Engineer: The target is the condensin complex subunit 1 C-terminal domain-containing protein of Streblomastix strix, or possibly one domain of it: MKECNGLDSIMTLFNANINKESKDLAAISLSHLYRGQEIKDKSHKEIIAYLKTLINDPNEQIKESAKNGLQDLAGNSINKAEIEADGFAIPK

The starting binder is a nanobody, numbered sequentially rather than by an antibody scheme: QVQLQESGGGLVQAGESLRLSCAASGGTSRLLLMGWFRQAPGKEREFVASIVILIELTYAMDFVKGRFTISRDNSKNTLYLQMNSLKPEDTAVYYCAAAKALGSFDDPGRYDYWGQGTQVTVSS

Structure prediction before any mutation:
């Protein structure tokens, strides 16, 4: 089992919206933390919606990282359904 | 391109400590993730810990909880693994790894660059 040191800090960083770079990395990191599991935080829809905006990001590192994050989340059927709700195709 | 060089391995007694270092050098690549893996004889390469660089978020496996600490010195571009309370089952070759994109931090296939490894041997 994996343990994340600083989980509260990641969620805080995402919600603080200090700058785009930190928010992007926080959202992507949360997707990997919850890999294969339902995101249980009240912000789960917001995190998923934000990740979807990143799959076309002009920064190739962010774009690829966001695609990886959505793929990881989709290992859980509840997360997958949320990601695909409006016909969104998970990149592969 | 990016090169990773591990150091700090060796032979120690159970209960002792070691600090591994990984010096990163190379071209113009920007790294987002660095981490440590280990491989004991006859076993698959195993994730130990990683750090998301710009936000310094860390991940570690439960088997090292409270004993190993990952950290990074930005001024030296060096990744560390402080290993305390070492046990014989920690005996392995330890590898430094790095990636340009975030991915499943425990999947070696998501890491782009690898060091040559440093041997850690813990005797009882």
């Amino acid at each position: 089992m994996k343990e994340c040191n600083g989980l509260d800090s990641i969620m805080t960083l995402f919600n603080a919206n200090i700058n785009k770079e930190s928010k992007d990395l926080a959202a992507i990191s949360l997707s990997h933390l919850y890999r294969g599991q339902e995101i249980k935080d009240k912000s789960h829809k917001e995190i998923i919606a934000y990740l979807k905006t990143l799959i076309n990001d002009p920064n190739e590192q962010i774009k690829e990282s966001a695609k990886n994050g959505l793929q990881d989340l989709a290992g859980n059927s509840i997360n997958k359904a949320e990601i695909e709700a409006d016909g969104f195709a998970i990149p592969k | 391109q990016v090169q990773l060089q591990e150091s700090g391995g060796g032979l120690v007694q159970a209960g002792e400590s070691l600090r591994l270092s990984c010096a990163a050098s190379g071209g113009t690549s920007r790294l987002l993730l660095m981490g440590w893996f280990r491989q004991a004889p006859g076993k698959e390469r195993e994730f130990v810990a990683s750090i998301v660089i710009l936000i310094e978020l860390t991940y570690a496996m439960d088997f090292v909880k409270g004993r190993f600490t990952i950290s990074r010195d930005n001024s030296k571009n060096t990744l560390y693994l402080q290993m305390n309370s070492l046990k014989p089952e920690d005996t392995a070759v330890y590898y430094c790894a790095a990636a340009k994109a975030l991915g499943s931090f425990d999947d070696p296939g998501r890491y782009d660059y690898w060091g040559q490894g440093t041997q850690v041997t813990v005797s009882s």

Where does it sit?

Analyst: All structures and binding changes here are predictions, not measurements. CDR2 covers the target's hydrophobic I10, L13 and L25 and runs beside its N-terminal loop. CDR1 reaches target Q61, while CDR3 lies across a more polar helical surface including H32, R35, S65, N68 and D72.

Engineer: Describe the binding consequence of K100->N with G103->Q.

Analyst: Decline, as predicted. In CDR3, K100 has a backbone hydrogen bond to target Q61, and G103 grazes target H32, N68 and D72. The variant cannot be placed reliably, so its contacts offer no explanation. The start remains the running best.

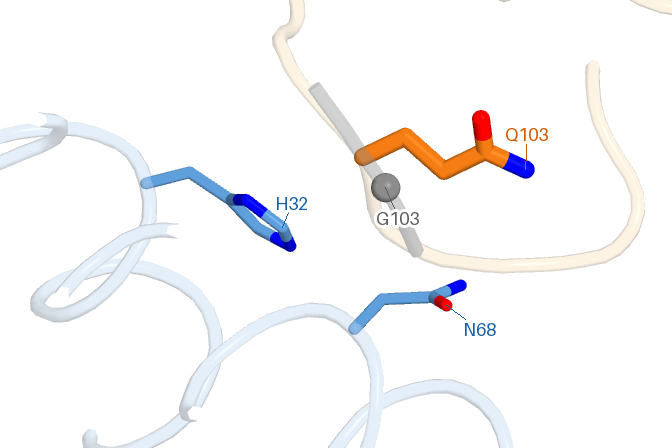
G103->Q beside target H32 and N68, with the old side chain gray, the new one orange and target residues blue. These views use one predicted model apiece and draw its polar contacts as dashes; only those that persist from model to model count as bonds in the text.

Engineer: Is the effect of L57->V with T58->V on affinity positive, negative, or null?

Analyst: Positive in the prediction, and both CDR2 edits carry forward. The shorter V57 keeps leucine's hydrophobic contact with target I10 but gives up C4. T58's backbone hydrogen bond to target N5 fades to a slight touch with valine. These thinner contacts don't explain the gain.

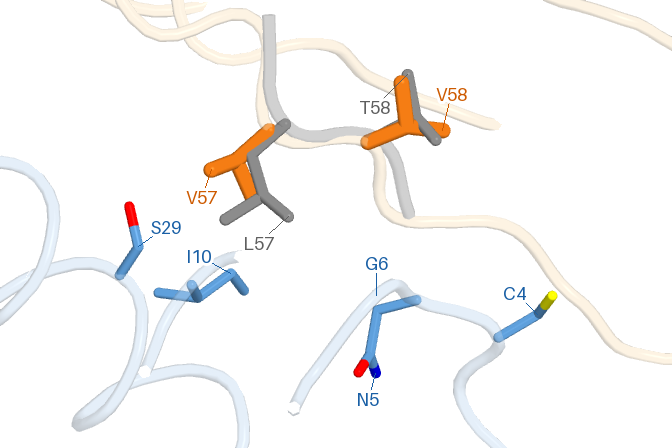
L57->V and T58->V with target C4, N5 and I10.

Engineer: Would dropping L32->P with S104->T mean missing a better binder?

Analyst: No, drop it; predicted binding declines. In CDR1, proline loses most of leucine's contact with target Q61. In CDR3, T104 keeps a hydrogen bond to target D72 and meets R35, but serine's backbone bond to D72 disappears. Either loss could matter.

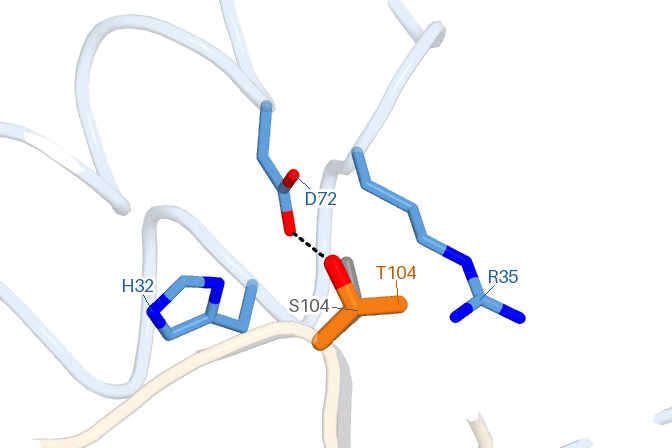
S104->T with target H32, R35 and D72.

Engineer: Does A101->V with L102->V undermine what the running best does well?

Analyst: No, it is predicted to build on it, and both edits stay. V101 adds target S65 to alanine's contact with E64. V102 stops packing against target S65 but retains I28 and its backbone bonds to S65 and N68. The valines may share this surface better. Elsewhere, binder R30 gains a salt bridge to target E21, while binder R110 loses its bond to N68.

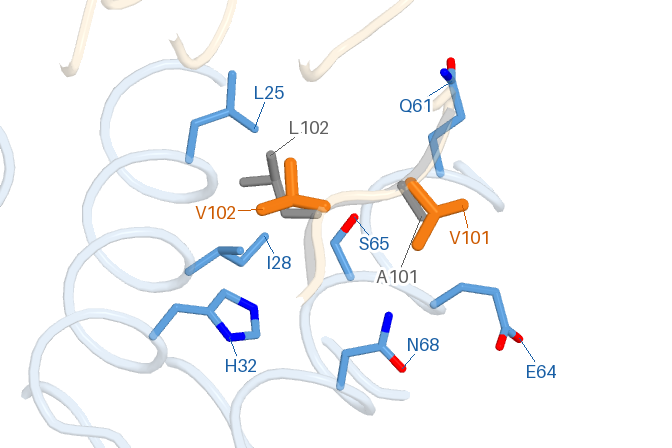
A101->V and L102->V with target I28, E64, S65 and N68.

Engineer: What follows from I53->Y, Y59->K and V102->G?

Analyst: Decline, predicted to be large. In the running best, I53 brushes target L25, Y59 rests on target L33 and bonds to S29's backbone, and V102 covers target I28. Lost hydrophobic packing is plausible, but the variant has no dependable pose to check.

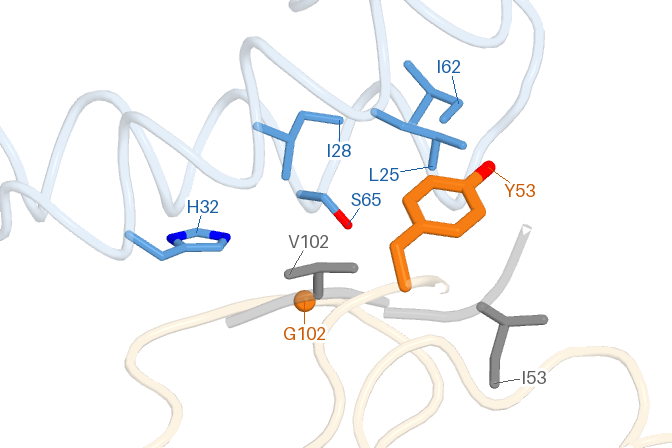
V102->G and I53->Y with target L25, I28 and S65.

Engineer: Are Y59->S, G103->I and D106->E together positive, negative, or null?

Analyst: Strongly negative for predicted affinity. Binder D106 forms salt bridges with target K2 and R35, and glutamate keeps that charge on a longer arm. Serine removes the ring against target L33, while isoleucine adds bulk near target H32. The new pose is too uncertain to assign a cause.

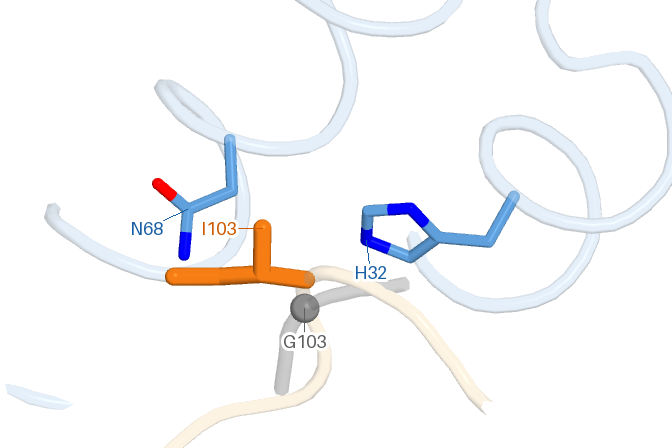
G103->I near target H32 and N68, with the variant laid onto the earlier pose.

Engineer: If I skip V101->P with D106->L, do I miss a better binder?

Analyst: No, modelled binding falls sharply. P101 keeps target E64 but loses S65. The uncharged L106 trades its salt bridges for contact with target M1. Binder R30 and S104 also lose their links to target E21 and D72, so missing polar interactions may be responsible.

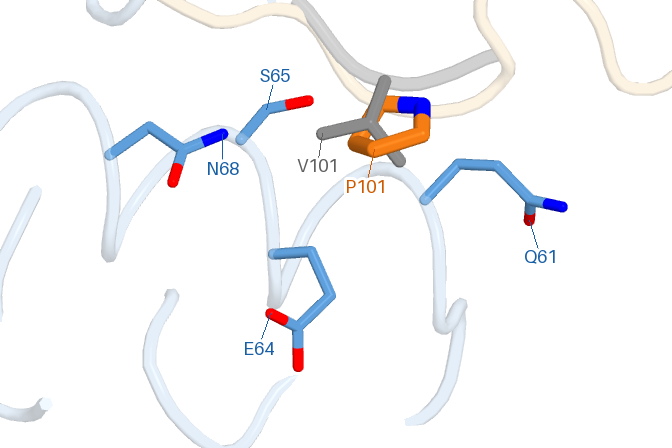
V101->P with target Q61, E64, S65 and N68.

Engineer: Does Y59->R with G103->E undermine the running best?

Analyst: Yes, severely, according to the prediction. R59 leaves tyrosine's target partners, S29 and L33, for a salt bridge with E3. E103 presses on target H32, which glycine only skims. The binder adopts a different pose, suggesting these residues don't suit the earlier arrangement.

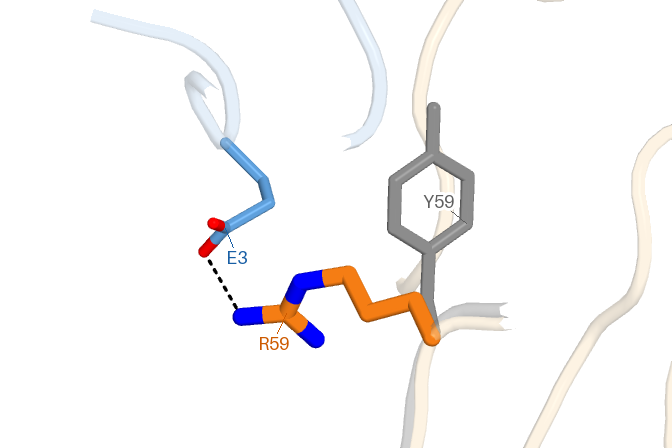
Y59->R and target E3, with the old binder laid onto the new pose.

Engineer: Give me a verdict on L32->M with F105->D.

Analyst: Decline, and a steep computed one. M32 touches target Q61 as leucine does. In CDR3, D105 keeps phenylalanine's contact with target H32 and adds a hydrogen bond, while binder R30 loses its salt bridge. Replacing an aromatic ring with a charge that prefers water may cost more than that hydrogen bond returns.

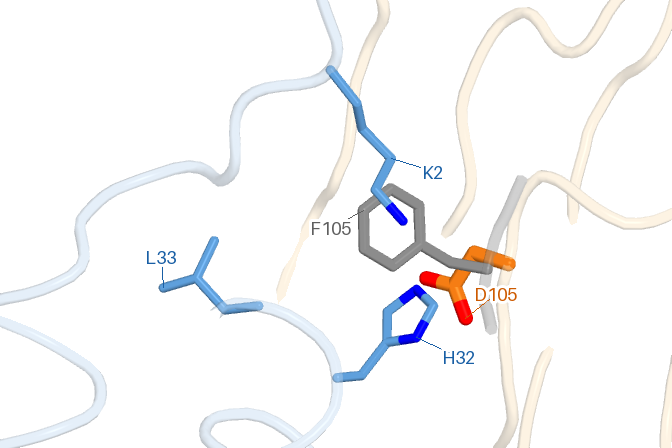
F105->D with target K2, H32 and L33.

Engineer: Is the combination of L32->F, V57->L and D106->N positive, negative, or null?

Analyst: Very negative for expected affinity. F32 extends beyond target Q61 to L25 and I62, and L57 still meets target I10. Neutral N106 forfeits the salt bridges to target K2 and R35, and binder V102 loses its bond to N68. The extra packing apparently cannot compensate.

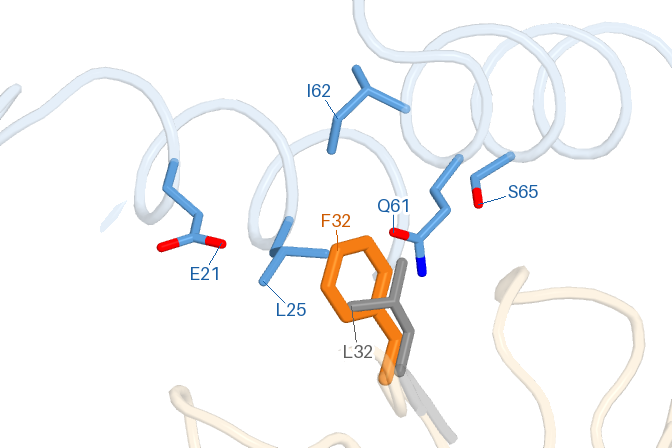
L32->F with target L25, Q61 and I62.

Engineer: Would leaving out R30->Q, S104->R and R110->K mean missing a better binder?

Analyst: Yes, keep it; it is predicted to bind better and becomes the running best. Q30 retains the backbone bond to target Q61 but loses the E21 salt bridge. R104 exchanges serine's hydrogen bond to target D72 for packing against D72 and R35, despite R35's like charge. K110 bonds to target N68, which arginine hardly reaches, as binder V102 releases it. The new contacts may outweigh the losses, but no edit is isolated.

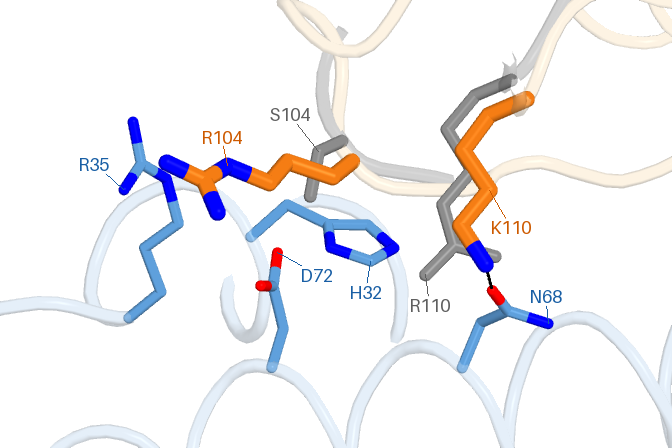
S104->R and R110->K with target R35, N68 and D72.

Engineer: Does L32->T with K100->M undermine what already works?

Analyst: Yes, predicted binding is much weaker. The shorter T32 largely loses leucine's contact with target Q61, although M100 keeps its backbone bond there and adds packing. Binder K110 also loses target N68. Threonine may be too small or polar here.

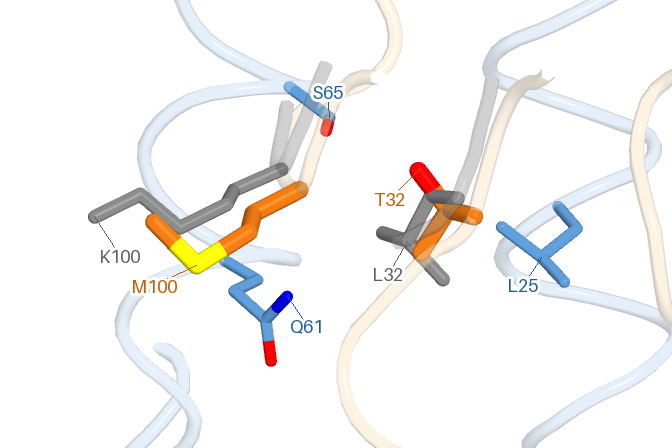
L32->T and K100->M with target L25, Q61 and S65.

Engineer: Sum up I55->G with G103->D.

Analyst: Decline, a large one in the model. CDR2's I55 nestles against target L13, S22 and L25, and glycine keeps none of that. D103 swaps glycine's backbone bond to target H32 for hydrogen bonds to S65 and N68. The pose shifts and binder V57 leaves target I10, consistent with losing a hydrophobic anchor.

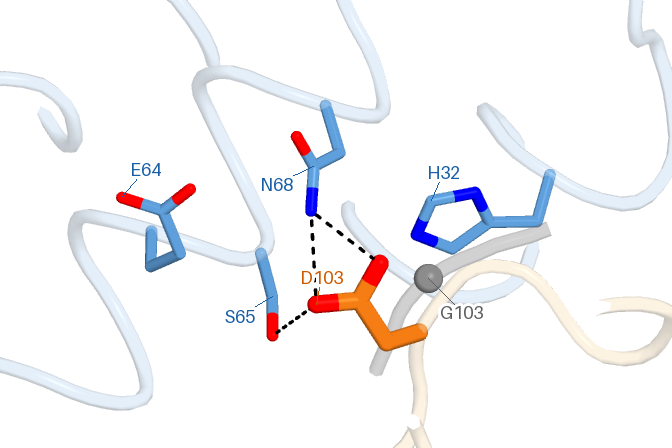
G103->D with target H32, S65 and N68.

Engineer: Is Y59->G with R104->T positive, negative, or null?

Analyst: Negative for computed affinity. G59 loses tyrosine's packing against target L33. T104 stays against target R35, removes the like charge and hydrogen-bonds to D72. That relief seems insufficient, perhaps because the ring is gone and binder V102 and K110 lose bonds to target H32 and N68, respectively.

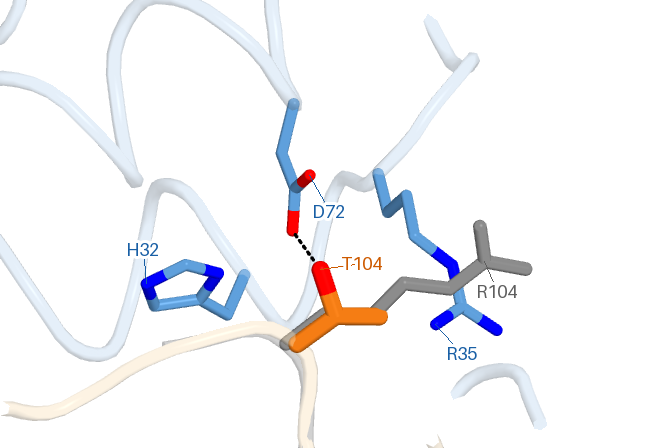
R104->T with target H32, R35 and D72.

Engineer: Suppose I drop Y59->S with K110->V. Am I missing a better binder?

Analyst: No, binding is expected to decline. S59 scarcely reaches target L33, where tyrosine sits, and valine cannot make lysine's hydrogen bond to target N68. Binder V101 also lifts off target E64 and S65. Both replacements may be too short.

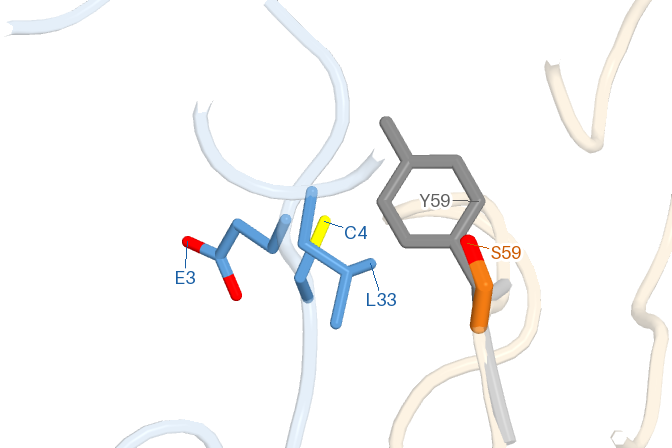
Y59->S with target E3, C4 and L33.

Engineer: Does L54->Y with G103->H undercut the running best?

Analyst: Yes, heavily, as modelled. In CDR2, Y54 keeps leucine's contact with target L25 but loses E21. H103 gives up the backbone bond to target H32 and leans on N68, which loses its bond to binder K110. Histidine may crowd this spot.

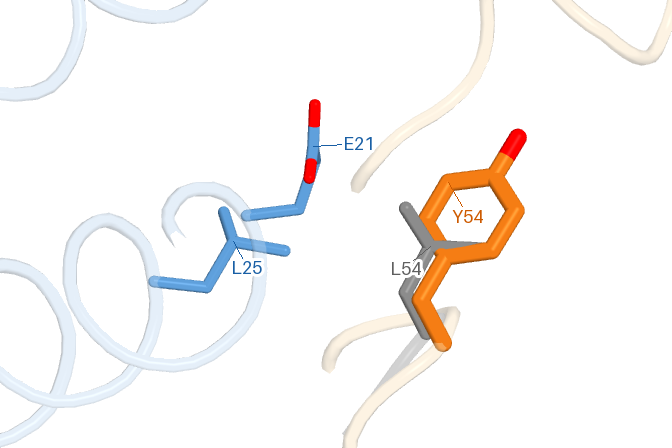
L54->Y with target E21 and L25.

Engineer: What verdict fits Y59->L with F105->L?

Analyst: Decline, by a wide predicted margin. L59 moves from target L33 to K2 and C4. F105 spans target S29, H32 and L33 in the running best, whereas L105 reaches only H32. Hydrophobicity alone seems unable to replace the rings' shape.

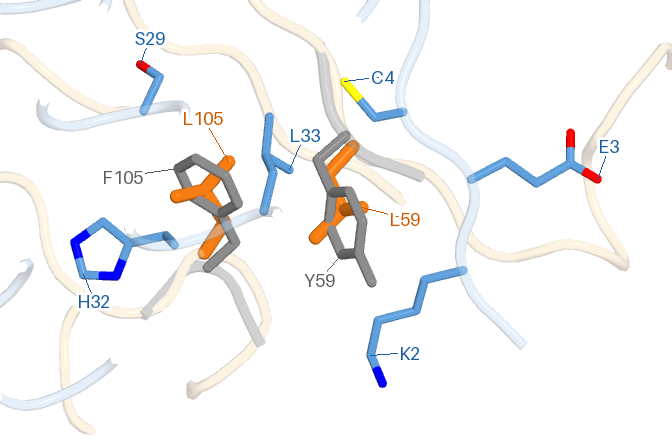
Y59->L and F105->L with target K2, C4, S29, H32 and L33.

Engineer: Which design is best overall?

Analyst: The one carrying R30->Q, L57->V, T58->V, A101->V, L102->V, S104->R and R110->K. It is predicted to bind far better than the start, with a confidently modelled interface: QVQLQESGGGLVQAGESLRLSCAASGGTSQLLLMGWFRQAPGKEREFVASIVILIEVVYAMDFVKGRFTISRDNSKNTLYLQMNSLKPEDTAVYYCAAAKVVGRFDDPGKYDYWGQGTQVTVSS

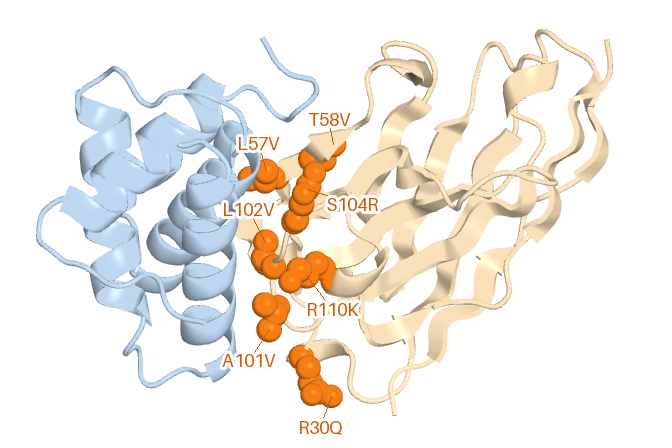
The final complex, target pale blue and binder pale orange, with side chains that differ from the start as orange spheres.

Engineer: What does this target want from a binder?

Analyst: The predictions favor aliphatic side chains at binder 54, 55 and 57, over target I10, L13 and L25, and aromatic Y59 and F105 around target L33 and H32. They favor leucine at binder 32, against target Q61, and compact valines at 101 and 102, against target E64, S65 and I28. At the polar edge, binder D106 pairs with target R35, R104 lies against target D72, and K110 bonds to target N68.

They disfavor enlarging binder G103, removing either aromatic ring, stripping I55, or replacing L32 or D106, even when new contacts appear. Because every variant combines edits, each single-position preference remains an inference.